Q: The target is a DUF1573 domain-containing protein from Flavobacteriaceae: MKTYISIIIFMLAGLGTITAQNAAKFEFKAEVIDYGDIQKGSDGTQIFTFKNIGDSPLIIENVYSSCGCTVPTWTKSAVAPGKSGEIKVKYDTDIVGPIRRTITIYSNADESPKAIKIKGRVMEPIN

The starting antibody Fv, numbered sequentially along each chain, is: VH: EVQLQQSGPELVKPGASVKISCKASGYTFTDYYMNWMKQSPEKSLEWIGEIQVANEGVTDNQKFKAKATLTVDKSSSTAYMQLKSLTSEDSAVYYCARNSFAYWGQGTSVTVSS VL: DIVLTQSPASLAVSLGQRATISCRASESVIHYGDIELQWYQQKPGQPPKVLIYADLGLNSGVPARFSGSGSGTDFSLNIHPVEEDDIAMYFCQQSKEHPQTFGGGTKLEIK

Predicted starting complex, target first:
């Protein structure tokens, strides 16, 4: 009977019923990806790869994109300890100008929300 | 060319429901989100919500949660908003817009007349 | 909800002069260092058109006489020089958090 209450509190409050060694934990290859200078209308897809370096399965609950300029998709299944997952982002390259956006990841990991970023610039077509 | 074509004007009685369509063309419909806005006669804009087309997940403004239902038909590349239990306060122009808001539909006028 | 207050509600400017429209947010619209405020133009009988993303990116086809500035809670849209084609309503909008919200609008007229 004690497990139900502990699970709810863990999801809401992060009570000490779960040790730090039992938490899921992100390790990203890069937390910032730079598009550089790209042309309007080009493929705005970038992939953030991460490893679960924690002791519990990692579950991504949701991914929020600031301003709606970026469409995220992500590994939906639990990522076992030691295994890898992905978060794909598609920037709307019909928006000319600087790229500077934060993607916010909600999960059961030790750090939630977790922020990752894209940067760059979409160039106006020449002529 | 990206286009969002909305359904035509609606004149309805209080208590009725309407379903506004927004047909998308010129891009891959499932790659983007669709947003809906209300513009009242005083010209204020209000965000109603968005639907993640690929997974059909909805995030809505709590103010409109009981009023508006957002859906999509992927096979026809069409987004829908159903407004129910209409009152005179629902008389407005309603817009769909692709995420980032670079592209908007032409608007659908809804007039609720007693 | 983040309330956006625009001023003035109405503005009359001579052709060729500068128009400045203010947008003040009830709380910061900075999200992890990113500005989450946009500017729109709406002409009568038309949908709104995005002019400026607050990262200072003009939408494609928007004239360079439009510019945005500001940070935190205080933002401005500048139009210089004002042309007859600029007669419209102008709105700011925040995308930092849900629900997304719009300012009340500013009507620009030529005097």
């Amino acid at each position: 009977m004690k497990t139900y209450i502990s699970i709810i509190i863990f999801m809401l409050a992060g009570l000490g019923t779960i040790t730090a060694q039992n938490a899921a934990k992100f390790e990203f290859k890069a937390e910032v990806i730079d598009y550089g200078d790209i042309q309007k209308g080009s493929d705005g897809t970038q992939i953030f790869t991460f490893k679960n370096i924690g002791d519990s399965p990692l579950i991504i609950e949701n991914v929020y994109s600031s301003c709606g300029c970026t469409v995220p998709t992500w590994t939906k299944s639990a990522v076992a300890p030691g295994k890898s997952g992905e978060i794909k982002v598609k920037y709307d390259t019909d928006i000319v100008g600087p790229i500077r956006r934060t993607i916010t990841i909600y999960s059961n990991a030790d750090e939630s929300p977790k922020a990752i970023k894209i940067k760059g610039r979409v160039m106006e077509p020449i002529n | 060319e990206v286009q969002l074509q909305q359904s035509g004007p609606e004149l309805v009685k209080p208590g009725a429901s309407v379903k506004i369509s927004c047909k998308a063309s010129g891009y891959t419909f499932t790659d983007y989100y669709m947003n809906w806005m209300k513009q009242s006669p005083e010209k204020s804009l209000e965000w109603i919500g968005e639907i993640q087309v690929a997974n059909e997940g909805v995030t809505d403004n709590q103010k409109f949660k009981a009023k508006a239902t957002l859906t999509v038909d992927k096979s026809s590349s069409t987004a829908y908003m159903q407004l129910k239990s209409l009152t005179s306060e629902d008389s407005a122009v309603y817009y769909c817009a692709r995420n980032s808001f670079a592209y908007w539909g032409q608007g659908t006028s809804v007039t609720v007349s007693s | 909800d983040i309330v956006l207050t625009q001023s003035p509600a109405s503005l009359a400017v001579s052709l060729g002069q500068r128009a400045t429209i203010s947008c003040r947010a009830s709380e910061s619209v900075i999200h992890y260092g990113d500005i989450e405020l946009q500017w729109y133009q709406q002409k009568p009988g038309q949908p709104p058109k995005v002019l400026i993303y607050a990262d200072l990116g003009l939408n494609s086809g928007v004239p360079a006489r439009f510019s945005g500035s500001g940070s935190g809670t205080d933002f401005s849209l500048n139009i210089h020089p004002v042309e007859e084609d600029d007669i419209a309503m102008y709105f700011c909008q925040q995308s930092k958090e849900h629900p997304q919200t719009f300012g009340g609008g500013t009507k620009l007229e030529i005097k």

A: All structures and effects on binding described here are computed predictions, not laboratory measurements.

Q: With heavy-chain Y32→F, would the binder hold the target more firmly?

A: Yes, more firmly, the model predicts. The tyrosine in CDR-H1 rests against target K90 and D92, whereas phenylalanine meets V71 and D92. Dropping the hydroxyl may suit this partly nonpolar patch. The mutant becomes the parent sequence.

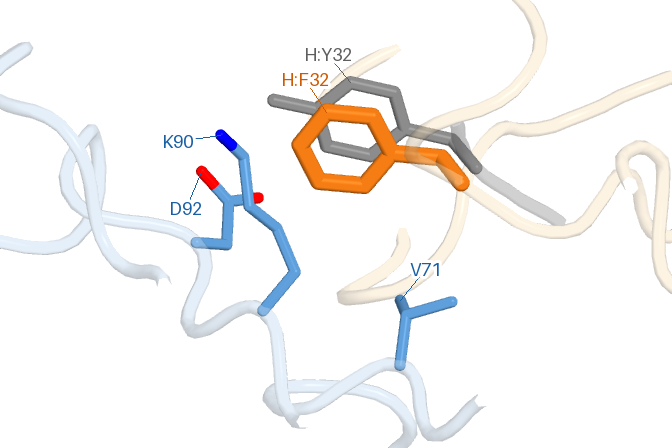
Heavy-chain Y32→F, with the old side chain gray, the new one orange, and target V71, K90 and D92 blue. Only one of the repeated predictions is pictured each time, with dashes for its possible hydrogen bonds; only those that persist from model to model count as bonds in the text.

Q: What does light-chain E36→N do to target engagement?

A: Much weaker engagement is predicted. The CDR-L1 glutamate hydrogen-bonds to target S66 and the backbone of C67. Asparagine bonds to target S66 and R101 but loses C67, suggesting that glutamate's reach or charge matters. The parent sequence stays.

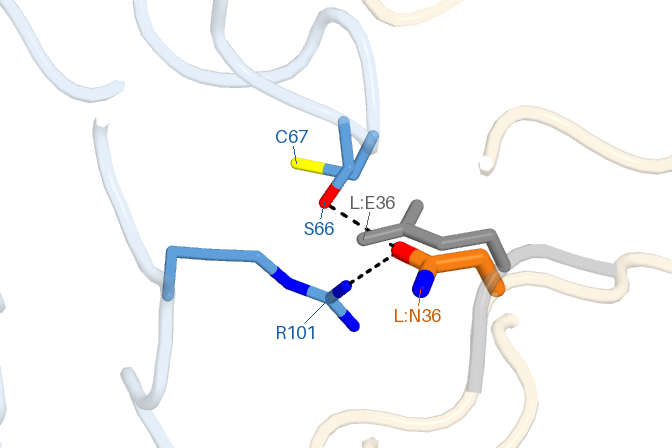
Light-chain E36→N with target S66, C67 and R101.

Q: Is light-chain S95→V an improvement over the parent sequence?

A: No, it's a large predicted step backward. Both residues contact target Y64 and C67 from CDR-L3, but serine's side-chain hydrogen bond to the C67 backbone gives way to one between backbones. Packing on target V71 and C69 is lost elsewhere. A branched, nonpolar residue may fit this loop poorly.

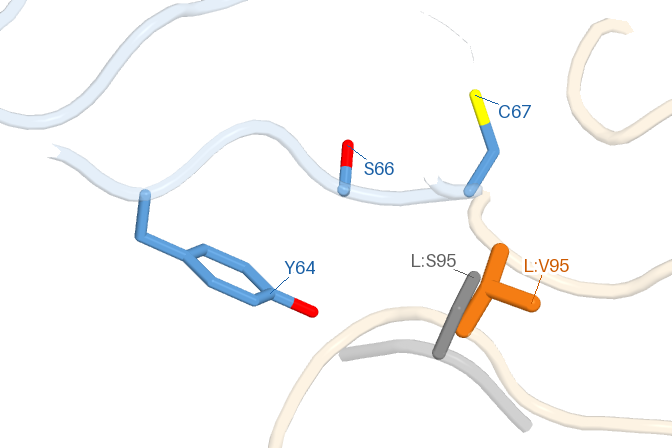
Light-chain S95→V with target Y64, S66 and C67.

Q: Would light-chain H98→L give a firmer hold?

A: No, a looser one is expected. Either side chain lies against target Y64 from CDR-L3, but with leucine, light-chain E36 loses its bond to the target C67 backbone and the heavy chain loses some packing. Histidine's polar ring may be the better partner for tyrosine.

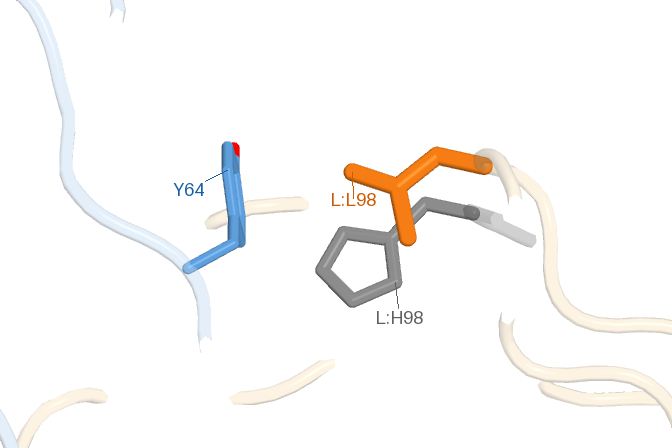
Light-chain H98→L with target Y64.

Q: Predict the consequence of light-chain G33→E.

A: Probably stronger engagement, according to the model. Neither residue at this CDR-L1 position keeps a consistent contact with the target, so direct contacts don't explain it. Elsewhere, the heavy chain gains contacts with target T70 and K90 while giving up some with V71 and P72. The substitution joins the parent sequence.

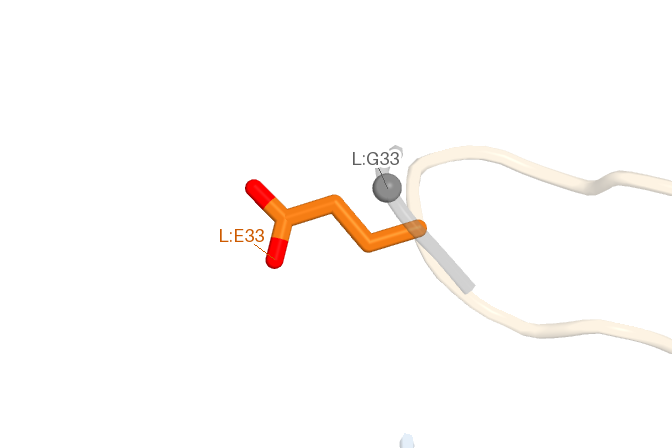
Light-chain G33→E, with no target residue near enough to draw.

Q: Does heavy-chain S100→G improve on that parent sequence?

A: No, predicted binding is on par. The CDR-H3 serine hydrogen-bonds to target D92, while glycine only grazes C67, G68 and I95. New contacts, including heavy-chain F101 against target C67, may offset the loss. The parent sequence keeps serine.

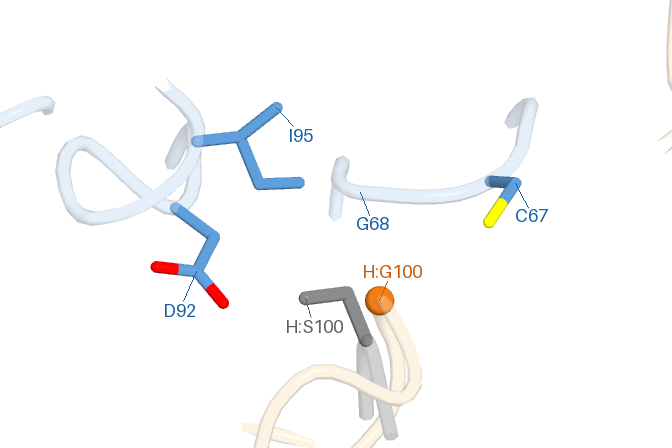
Heavy-chain S100→G with target C67, G68, D92 and I95.

Q: Would the binder grip more tightly with light-chain E36→N/G57→N/S95→V?

A: No, less tightly in the prediction. Light-chain N36 trades bonds to target Y64 and C67 for R101, light-chain N57 in CDR-L2 reaches the target V96 backbone, and light-chain V95 moves its backbone bond from target Y64 to C67. The substitutions at 36 and 95 each hurt alone earlier, but their shares here can't be separated.

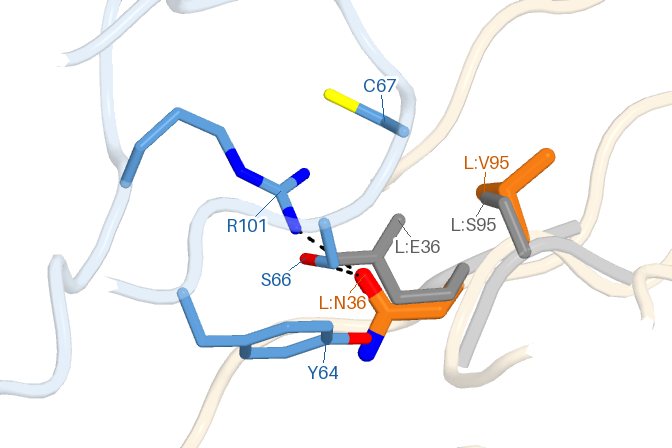
Light-chain E36→N/S95→V with target Y64, S66, C67 and R101.

Q: How should heavy-chain N99→G affect engagement?

A: It is expected to weaken it greatly. The CDR-H3 asparagine sits against target T70, whereas glycine merely brushes C67, G68 and C69. CDR-H1 also loses contacts with target T70 and K90, so the side chain may help position both loops.

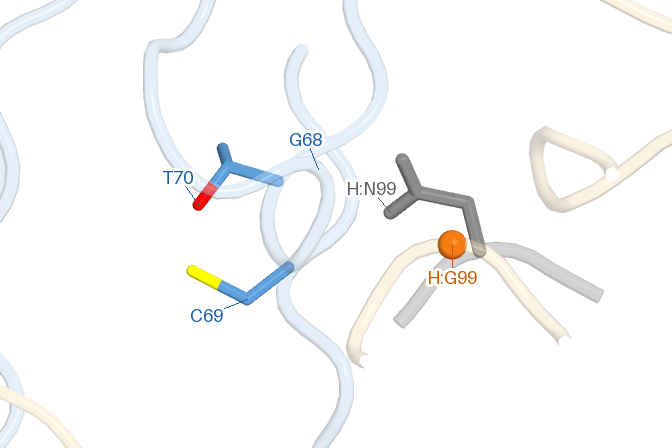
Heavy-chain N99→G with target G68, C69 and T70.

Q: Is light-chain E36→N an improvement now that the parent sequence carries light-chain E33?

A: No, it's again a large step backward in predicted binding. Glutamate here bonds to target Y64, S66 and the C67 backbone. Asparagine keeps S66 and adds target R101, apparently a poor exchange in either background.

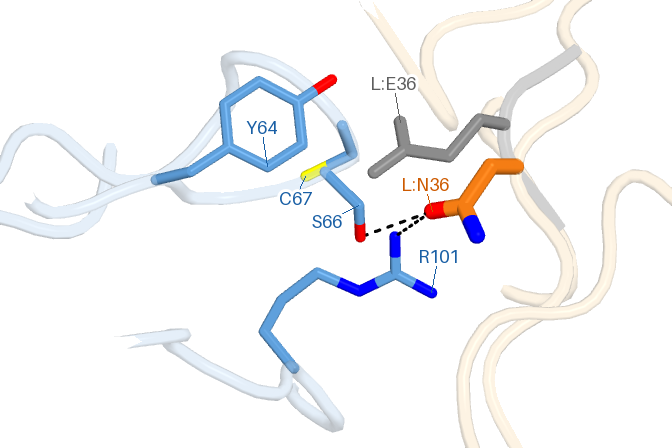
Light-chain E36→N with target Y64, S66, C67 and R101.

Q: With light-chain Y53→N, would the hold be firmer?

A: No, the modelled hold is less firm. This framework tyrosine spans target C67 and I95, while asparagine reaches only I95. CDR-H1 contacts with target T70 also disappear. The broad ring probably fills space that a small amide cannot.

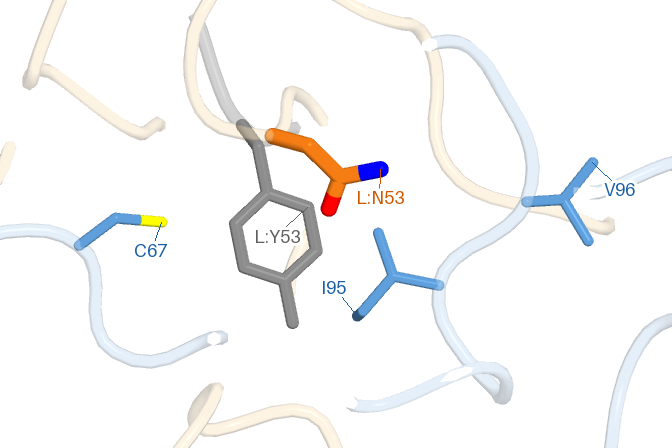
Light-chain Y53→N with target C67, I95 and V96.

Q: What follows from heavy-chain N99→G/S100→G together with light-chain S95→V?

A: Weaker engagement is predicted. The glycines give up packing on target T70 and the hydrogen bond to D92. Heavy-chain G100 and light-chain V95 form backbone bonds with target G68 and C67 respectively, but these apparently don't compensate. The parent sequence is unchanged.

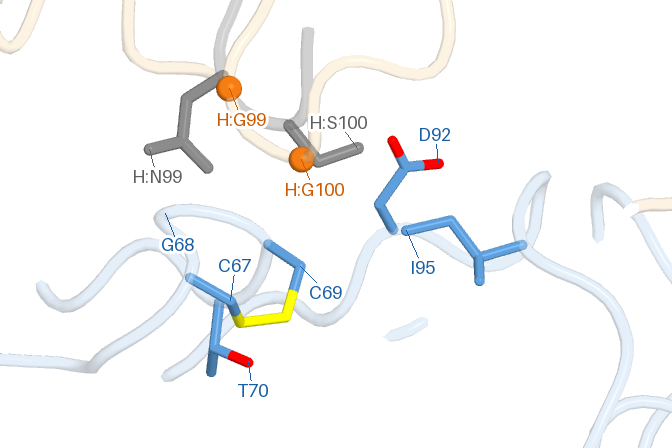
Heavy-chain N99→G/S100→G with target G68, C69, T70 and D92.

Q: Is heavy-chain G57→K/S100→G/A102→L better than the parent sequence?

A: Yes, it's a predicted improvement. In CDR-H3, leucine settles against target D94 and I95, where alanine had no lasting contact. The CDR-H2 lysine only skims target E61 and N62, and the new glycine forfeits the bond to target D92. Leucine's packing is a plausible cause, though this mutant alone can't establish that. All three substitutions enter the parent sequence.

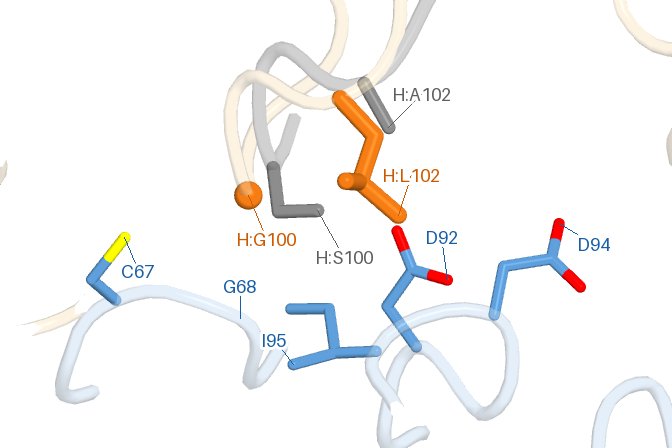
Heavy-chain S100→G/A102→L with target C67, G68, D92, D94 and I95.

Q: Would heavy-chain F32→G with light-chain D34→L/D55→T hold on more firmly?

A: No, far less firmly, by the prediction. In the parent sequence, heavy-chain F32 leans on target K90 and D92, light-chain D34 bonds to target S66 and T102, and light-chain D55 forms salt bridges with target R100 and R101. The mutant can't be placed reliably, so its contacts are unknown. Removing the ring and both charges together may leave too little to anchor it.

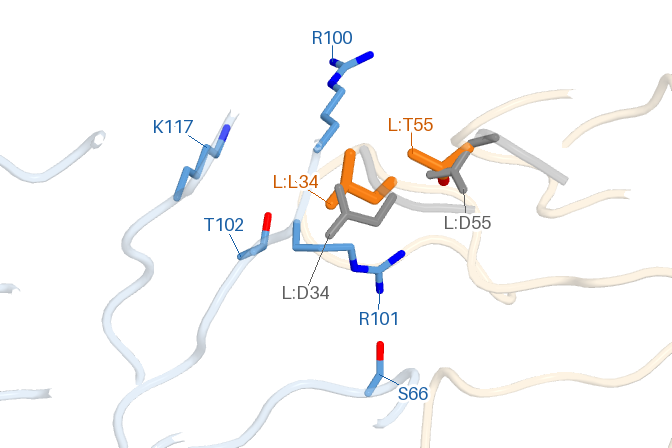
Light-chain D34→L/D55→T with target S66, R100, R101 and T102.

Q: Predict the effect of reverting heavy-chain L102→A.

A: Probably much weaker engagement, the model says. Alanine loses the packing on target D94 and I95 and hardly reaches D92. A salt bridge gained between heavy-chain R98 and target D94 doesn't rescue it. This mutant isolates leucine and supports the idea that its bulk matters, so leucine stays.

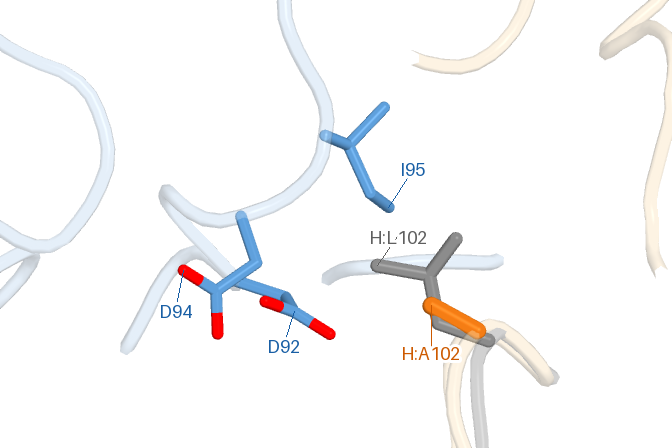
Heavy-chain L102→A with target D92, D94 and I95.

Q: Is heavy-chain F32→H a step forward?

A: No, it's computed to be a large step backward. Phenylalanine lies against target K90 and D92, while histidine makes only glancing contact with V71 and K90. Heavy-chain Y33 and N99 also lose their contacts with target T70. Given tyrosine's earlier result, the site seems to prefer a nonpolar ring.

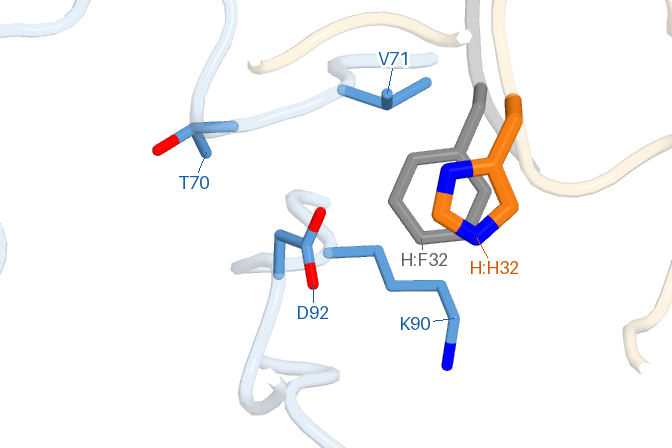
Heavy-chain F32→H with target T70, V71, K90 and D92.

Q: Would light-chain L56→I tighten the hold?

A: No, it's predicted to be about as firm as before. The CDR-L2 leucine touches target R101. Isoleucine adds target G97 and P98, but light-chain D55 loses its backbone bond to target R100. The changes may cancel, and the parent sequence keeps leucine.

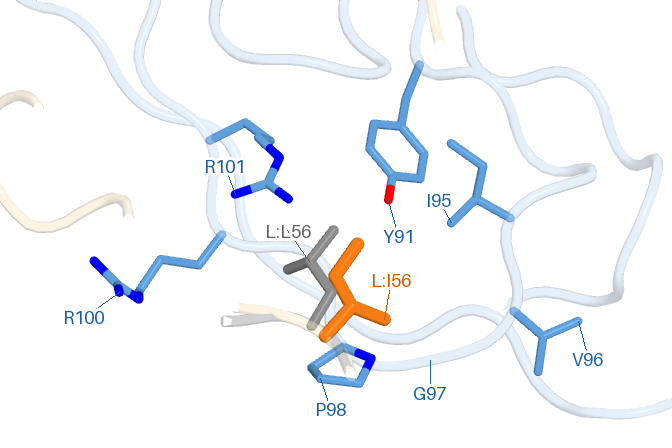
Light-chain L56→I with target G97, P98, R100 and R101.

Q: Does heavy-chain Y33→E/L102→I with light-chain Y53→W improve on the parent sequence?

A: No, it's a predicted step backward. Heavy-chain Y33 covers target T70 and V71 and bonds to the V71 backbone, whereas glutamate scarcely meets T70. Isoleucine retains target D94 and I95, and tryptophan keeps I95 but loses target C67. Either loss could contribute, and no substitution is isolated.

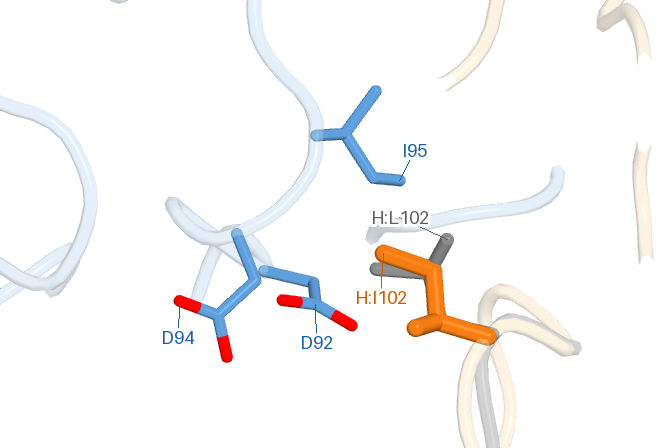
Heavy-chain L102→I with target D92, D94 and I95.

Q: Which design comes out best overall?

A: The one carrying heavy-chain Y32→F/G57→K/S100→G/A102→L and light-chain G33→E. It is predicted to bind far better than the start, with a confidently modelled interface. Its sequence is: VH: EVQLQQSGPELVKPGASVKISCKASGYTFTDFYMNWMKQSPEKSLEWIGEIQVANEKVTDNQKFKAKATLTVDKSSSTAYMQLKSLTSEDSAVYYCARNGFLYWGQGTSVTVSS VL: DIVLTQSPASLAVSLGQRATISCRASESVIHYEDIELQWYQQKPGQPPKVLIYADLGLNSGVPARFSGSGSGTDFSLNIHPVEEDDIAMYFCQQSKEHPQTFGGGTKLEIK

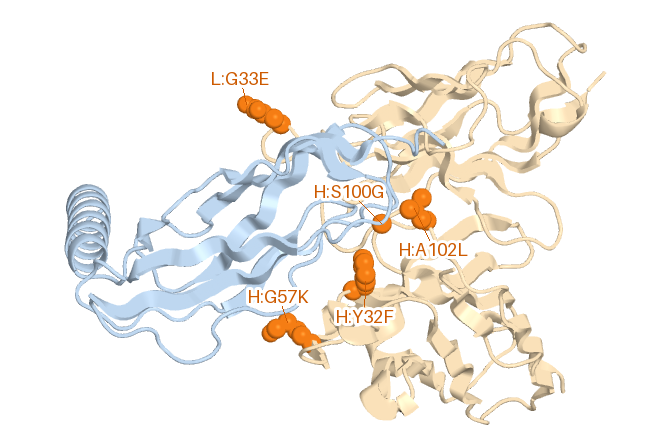
The final complex, with the target pale blue, the binder pale orange, and side chains that differ from the start as orange spheres.

Q: What does this target want from a binder?

A: On the heavy chain, the predictions favor a nonpolar ring at 32 against target K90 and D92, and a bulky aliphatic residue at 102 against target D94 and I95. They also favor heavy-chain N99 beside target T70. The best design keeps heavy-chain Y33 on target T70 and V71, and heavy-chain R98 paired with target D92, though neither is varied alone.

On the light chain, they favor glutamate at 36, serine at 95 and histidine at 98 along the target's Y64 to C67 stretch, with tyrosine at 53 spanning target C67 and I95. Light-chain E33 helps without an evident contact. Light-chain D34 and D55 complement the polar, basic patch at target R100 to T102, although they are only replaced as part of a group.

The predictions argue against trimming heavy-chain N99 to glycine or L102 to alanine, putting a more polar ring at heavy-chain 32, shrinking light-chain E36 or Y53 to asparagine, and making light-chain 95 or 98 aliphatic. New contacts alone are a poor guide, since several mutants gain hydrogen bonds and are still predicted to bind less well.